A glutamine, one residue from the end of the chain, marked the edge of this site on yeast (Saccharomycetales) large ribosomal subunit protein eL38, where several strands lay beside a helix and a proline-rich loop. The binder was a nanobody, numbered here sequentially rather than by an antibody scheme. All structures and binding outcomes were computed, and none was measured.

Target: MAREITDIKQFVELARRSDVKTATIKTHTISKSNGKKVNQTKFKVRGTKYLYTLIVNDEGKAKKLVQALPPTLKVTQV

Starting nanobody: QVQLVESGGGLVQAGGSLRLSCAASGRTSSTKAMGWFRQAPGKEREIVGAINWKDGSTYYADSVRGRVTISRDYAQNTVYLQMNSLKPEDTAVYYCAAGNVFLKFILLPPRFMNYWGQGTQVTVSS

This is the structural model for those sequences.
């Protein structure tokens, strides 16, 4: 099951859970309706029951979150 | 089993240039990124920059932006770090690394890299 998380602090706490072992990080550029482009980062962590997803459009926040992830997480990329 | 061998380190005067090479063997399709890290005495290892192996896109740390270029020779599995306008603070052991994750515009911590070379010393004299 998938569940979107919107609060970065809540997502970090989920990533620290003992049942959360893996994370996936993907970046891509999207076009906004005004024609401007934004670099979006999607973070996914898998717990026992849910796949939790956080979407970050701010590059600075995404960088800080990458550094805040628990070092025990196995990070993969498709 | 990816093996990485750096070369090209040495002593250079401030303002000078060096080109480092990293020959990779055993690289697989799971390798998404190769990059350069450095560690100065008493400091933690930090990223200098990385290259997406497949498409050749690069990113660089702010401390070196505009002064370094990472390139690759896809056929020879070799990555290069061209360093210009070197400063004494660039003195460090430089490590080649390979990993299964590449993130454009995000500097990855060292723990995201799966394979490391033994390092090559770069010393920049004033």
């Amino acid at each position: 099951m998938a569940r979107e998380i919107t609060d970065i602090k809540q997502f970090v706490e989920l990533a620290r859970r003992s049942d959360v072992k893996t994370a996936t990080i993907k970046t891509h550029t999207i076009s906004k309706s005004n024609g401007k482009k934004v670099n979006q980062t999607k973070f996914k962590v898998r717990g026992t029951k849910y796949l939790y997803t956080l979407i970050v459009n701010d590059e600075g926040k995404a960088k800080k979150l990458v550094q805040a992830l628990p070092p025990t997480l196995k990070v993969t990329q498709v | 089993q990816v093996q990485l061998v750096e070369s090209g380190g040495g002593l250079v005067q401030a303002g000078g240039s060096l080109r480092l090479s990293c020959a990779a063997s055993g690289r697989t399709s799971s390798t998404k990124a190769m990059g350069w890290f450095r560690q100065a005495p008493g400091k933690e290892r930090e990223i200098v920059g990385a290259i997406n192996w497949k498409d050749g896109s690069t990113y660089y740390a702010d401390s070196v932006r505009g002064r370094v270029t990472i390139s690759r020779d896809y056929a020879q599995n070799t990555v290069y770090l061209q360093m210009n306008s070197l400063k004494p603070e660039d003195t460090a052991v430089y490590y080649c690394a390979a990993g299964n994750v590449f993130l454009k515009f995000i500097l990855l911590p060292p723990r995201f890299m799966n394979y490391w070379g033994q390092g090559t010393q770069v010393t920049v004299s004033s």

The first design, Leu107Val in the binder's CDR3 loop, was predicted to bind more weakly than its parent, the starting nanobody. Valine is shorter than leucine and branches closer to the backbone, but neither molecule could be placed reliably on the target, so no contact explained the loss.

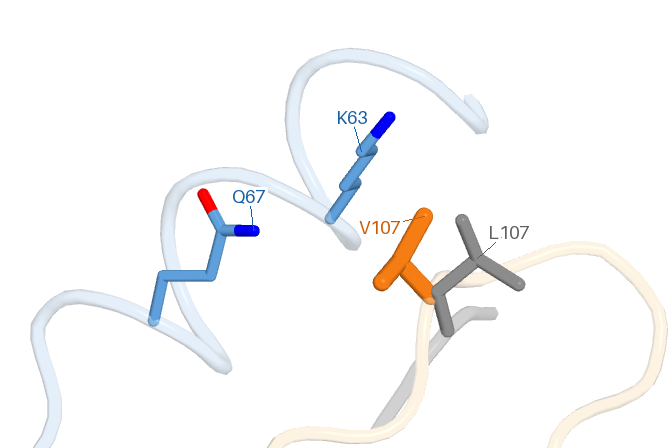
Leu107Val is shown with the old side chain in gray, the new one in orange, and target Lys63 and Gln67 in blue. Dashes in these pictures mark polar contacts in a single prediction; the text follows the consensus of the predictions, so the two can differ.

Phe102Ala with Lys104Leu also weakened predicted binding. The pair took an aromatic ring and a positive charge out of CDR3. The binding mode remained uncertain, and neither mutation could be blamed separately.

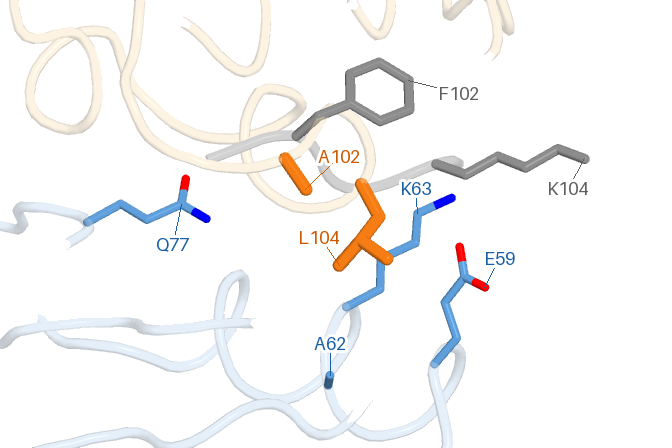
Phe102Ala and Lys104Leu appear with target Glu59, Ala62, Lys63 and Gln77, the parent overlaid on the new pose.

Combining Leu107Gln and Arg111His left predicted binding about where it was. One loop position became polar and the other lost its long, charged side chain, but there was still no trustworthy interface to interpret, and the parent was kept.

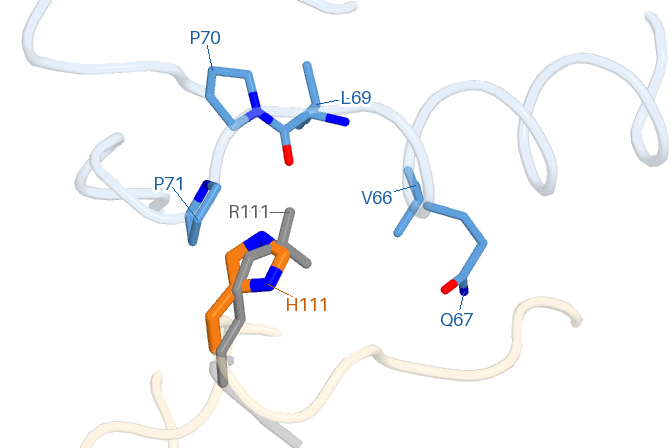
Arg111His is drawn with target Val66, Gln67, Leu69, Pro70 and Pro71.

Phe102Trp was predicted to bind about as tightly as the parent. This design did adopt a defined position, with the backbone of Trp102 hydrogen-bonded to target Gln77, the glutamine near the chain end. That bond did not involve the larger ring, and the mutation was not retained.

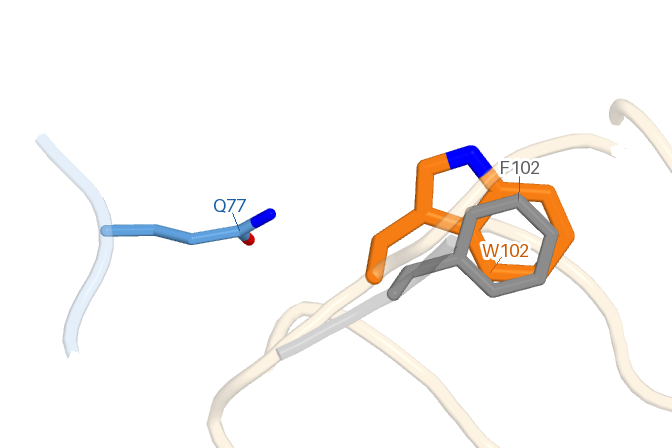
Phe102Trp is shown beside target Gln77.

Val101Ile made no appreciable difference to computed binding. It lengthened a hydrophobic CDR3 side chain by a carbon, and the nanobody's placement stayed unresolved.

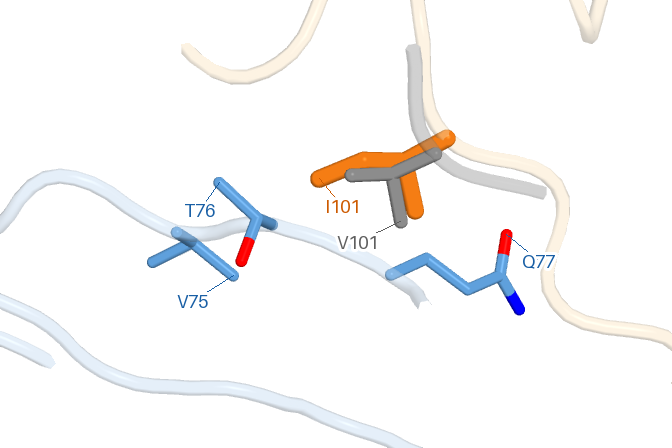
Val101Ile appears with target Val75, Thr76 and Gln77.

With Ile106Leu and Arg111Ile, the nanobody was expected to bind more weakly. The first mutation moved a side-chain branch, and the second replaced a charged hydrogen-bond donor with hydrocarbon. Without a dependable complex, the cause could not be traced.

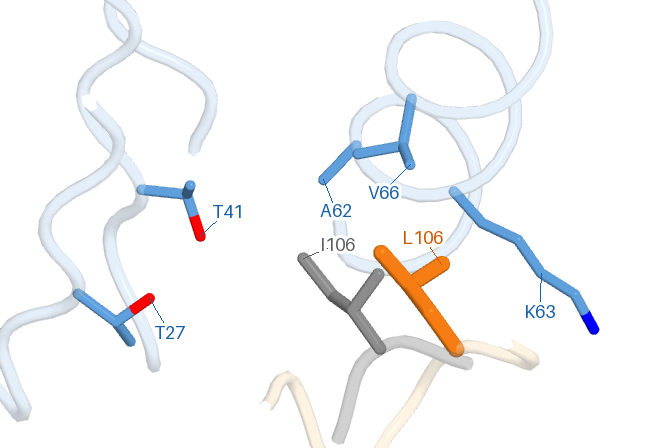
Ile106Leu is drawn among target Thr27, Thr41, Ala62, Lys63 and Val66.

Phe112Thr lowered the predicted affinity. Trading a large ring for a small polar group late in CDR3 may have removed useful hydrophobic surface, though neither model was certain enough to show it.

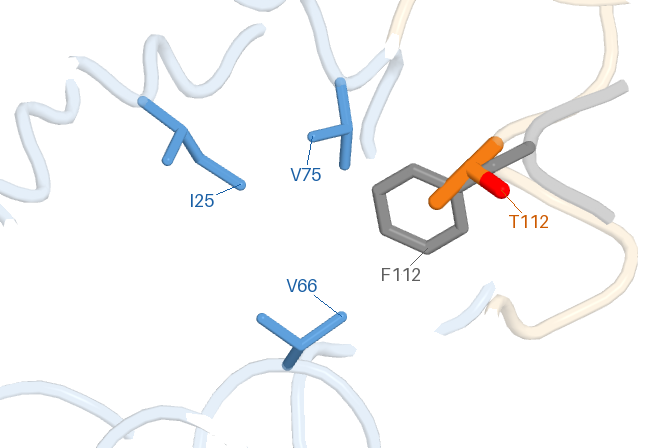
Phe112Thr is shown with target Ile25, Val66 and Val75.

Lys104Ser together with Ile106Val came out level with the parent in predicted binding. Here the interface could be read: Val106 rested against Lys63 on the target helix, while Ser104 had no consistent partner. The two shorter side chains offered no net advantage and were not carried forward.

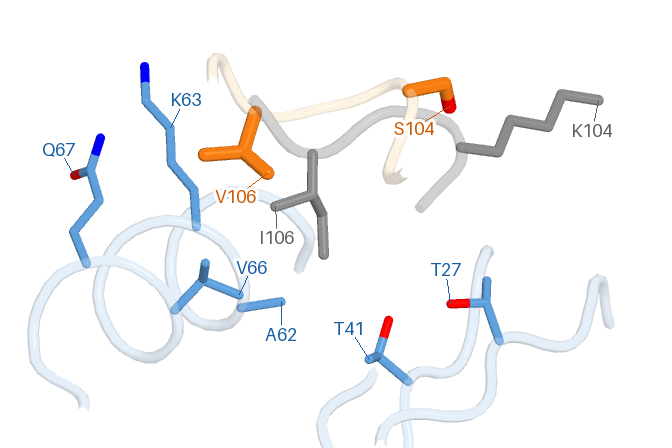
Lys104Ser and Ile106Val appear with target Thr27, Thr41, Ala62, Lys63, Val66 and Gln67.

The design carrying Leu103Phe and Phe112Trp was predicted to bind more weakly. Both mutations added aromatic bulk to CDR3, which the loop may have accommodated poorly, but no reliable contacts were available to support that idea.

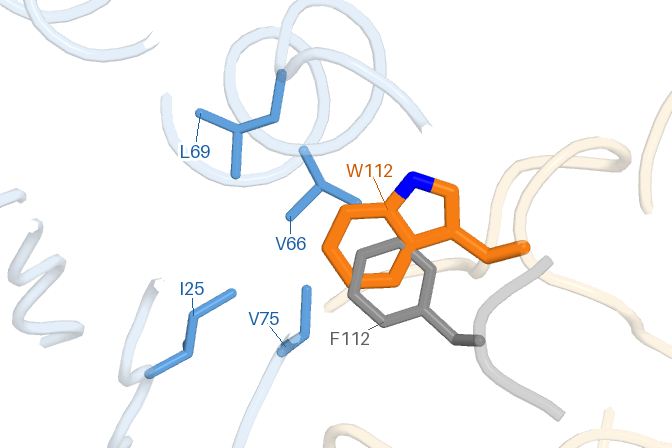
Phe112Trp is drawn with target Ile25, Val66, Leu69 and Val75.

Pro109Gln was predicted to bind more tightly, and it became the new parent. Unlike the starting nanobody, it sat in a well-defined position, with Phe102 and Leu107 against the target's strands and Arg111 at the end of the helix. Gln109 itself only grazed target Lys63, which hardly accounted for the gain. Proline restricts the backbone and lacks an amide hydrogen, so its removal may have let CDR3 take a shape better suited to the site.

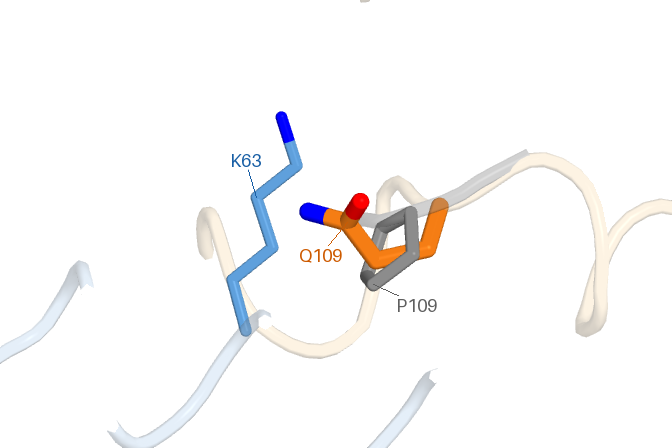
Pro109Gln is shown near target Lys63, with the earlier binder overlaid on the new pose.

On this parent, Phe102Met left modelled binding essentially unchanged. Methionine kept the backbone hydrogen bond to target Gln77 and lay against Gln77 and Val78 as phenylalanine had, suggesting that a ring was unnecessary. Elsewhere, binder Gln109 took over from Ile106 in contacting target Lys63.

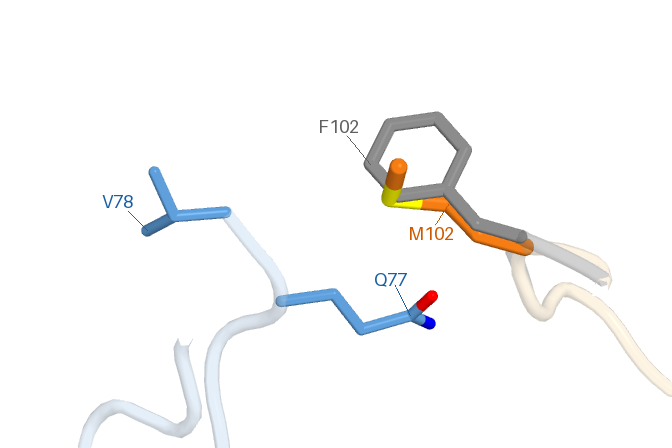
Phe102Met appears beside target Gln77 and Val78.

Phe102His likewise matched the parent in predicted affinity. Histidine preserved the backbone bond and the packing at target Gln77 but lost touch with Val78, while binder Gln109 settled against target Lys63. The tolerance fitted a position that worked largely through its main chain. The parent kept its phenylalanine.

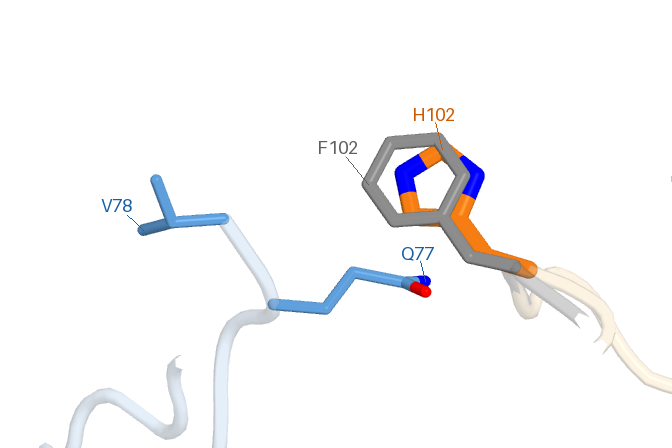
Phe102His is drawn with target Gln77 and Val78.

Arg111Tyr was predicted to bind far more weakly. In the parent, the arginine hydrogen-bonded to the backbone of target Val66, Leu69 and Pro70 and leaned on Leu69. With tyrosine, the nanobody no longer had a credible placement. Carbonyl oxygens left exposed where a helix ends suit a positively charged guanidinium group, and a single hydroxyl probably could not replace that network.

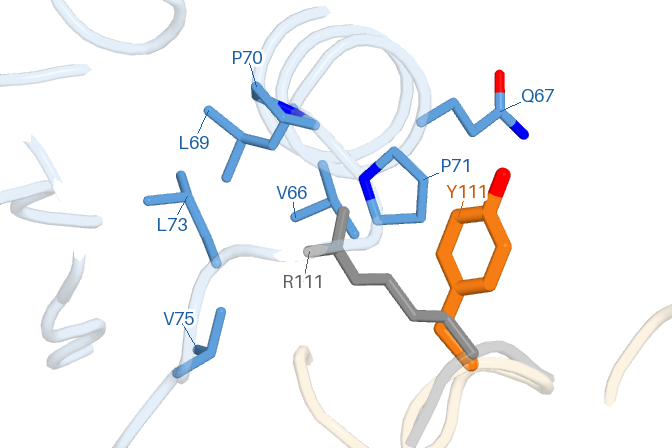
Arg111Tyr is overlaid on the parent's pose, with target Val66, Gln67, Leu69, Pro70, Pro71, Leu73 and Val75.

Phe102Leu with Leu107Phe gave much tighter predicted binding, and both joined Gln109 in the parent. Leu102 reproduced the old backbone bond to target Gln77 and the packing against Gln77 and Val78. Phe107 retained leucine's contacts with target Ile25 and Gln77 and also reached Val78. Elsewhere, binder Phe105 met target Asn39 and binder Gln109 met target Lys63, while the salt bridge from framework Glu44 to that lysine was lost, as was the contact of binder Phe112 with target Ile25. The broader ring at 107 plausibly covered the strands' hydrophobic surface better, but neither mutation was tested alone, so the credit belonged to the pair.

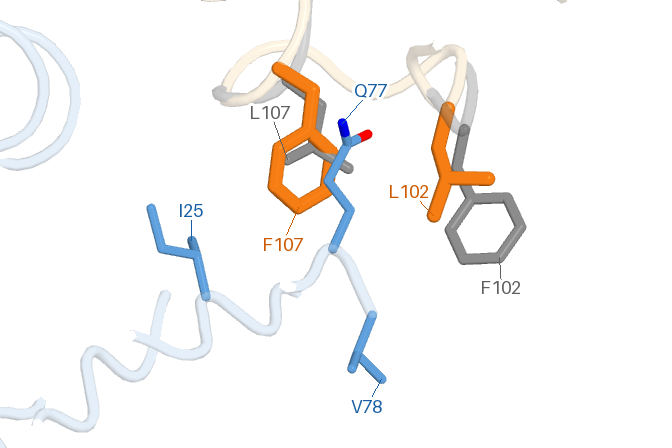
Phe102Leu and Leu107Phe are shown with target Ile25, Gln77 and Val78.

Leu102Arg was expected to bind more weakly than this parent and was set aside. Arginine kept the backbone bond and packing at target Gln77, but exchanged packing against Val78 for a hydrogen bond to its backbone. Binder Val101, Phe105 and Ile106 lost their contacts with target Gln77, Asn39 and Lys63, respectively. Although the Glu44 salt bridge returned and Phe107 reached target Thr27, these gains apparently did not make up for looser packing along the loop.

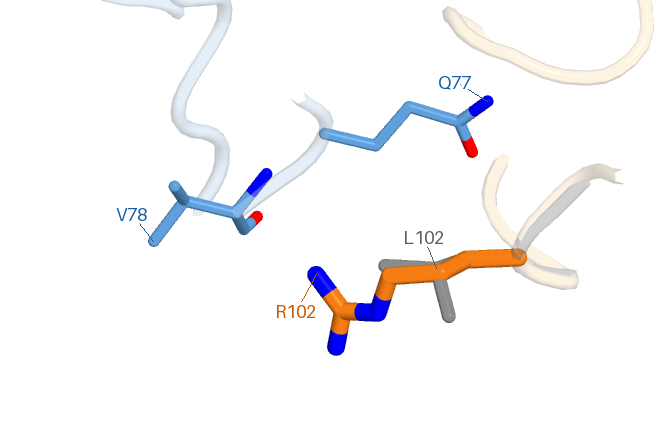
Leu102Arg appears with target Gln77 and Val78.

Predicted binding fell sharply with Arg111Thr. The parent's arginine had again bonded to the backbone of target Val66, Leu69 and Pro70, whereas the threonine design found no dependable position. Short and uncharged, threonine presumably could not span those carbonyls.

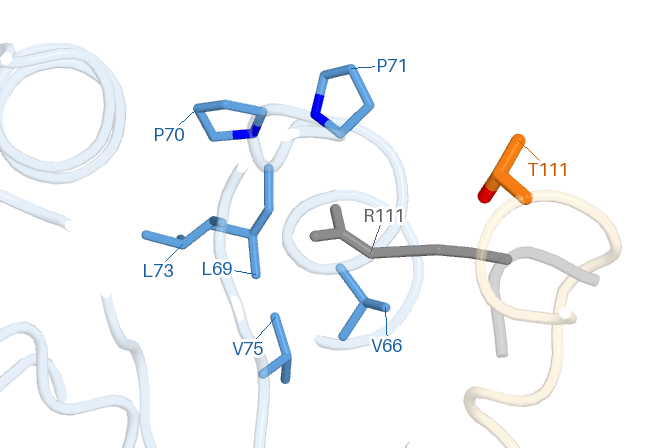
Arg111Thr is drawn with target Val66, Leu69, Pro70, Pro71, Leu73 and Val75.

The best design overall carried Phe102Leu, Leu107Phe and Pro109Gln. It had a confidently modelled interface and was predicted to bind far more tightly than the starting nanobody.

Final nanobody: QVQLVESGGGLVQAGGSLRLSCAASGRTSSTKAMGWFRQAPGKEREIVGAINWKDGSTYYADSVRGRVTISRDYAQNTVYLQMNSLKPEDTAVYYCAAGNVLLKFIFLQPRFMNYWGQGTQVTVSS

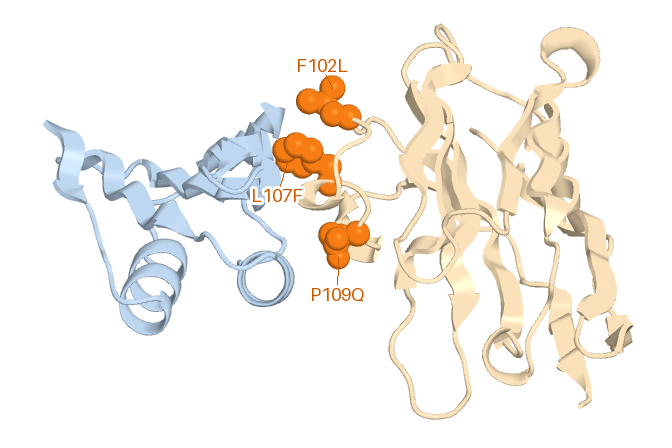
The whole final complex is shown with the target in pale blue, the binder in pale orange, and the Phe102Leu, Leu107Phe and Pro109Gln side chains as orange spheres.

The predictions favored a CDR3 that laid hydrophobic side chains between two hydrogen-bonded anchors. One anchor was Arg111, at the backbone of target Val66, Leu69 and Pro70. Once the interface was defined, both tyrosine and threonine were very costly there, and histidine had been neutral only in a double mutant of the poorly placed starting nanobody. The other anchor was the backbone of binder Asn100 and Leu102 at target Gln77. Position 102 accepted various medium or large uncharged side chains, but fared worse with arginine.

Between the anchors, binder Phe105, Ile106, Phe107 and Phe112 covered the target's strands and helix, including Ile25, Ala62, Lys63, Val66, Val75 and Val78. The models preferred phenylalanine at 107 when paired with leucine at 102, and glutamine over proline at 109. They argued against shrinking binder 107 to valine or 112 to threonine, and against giving up loop packing for added polar contacts.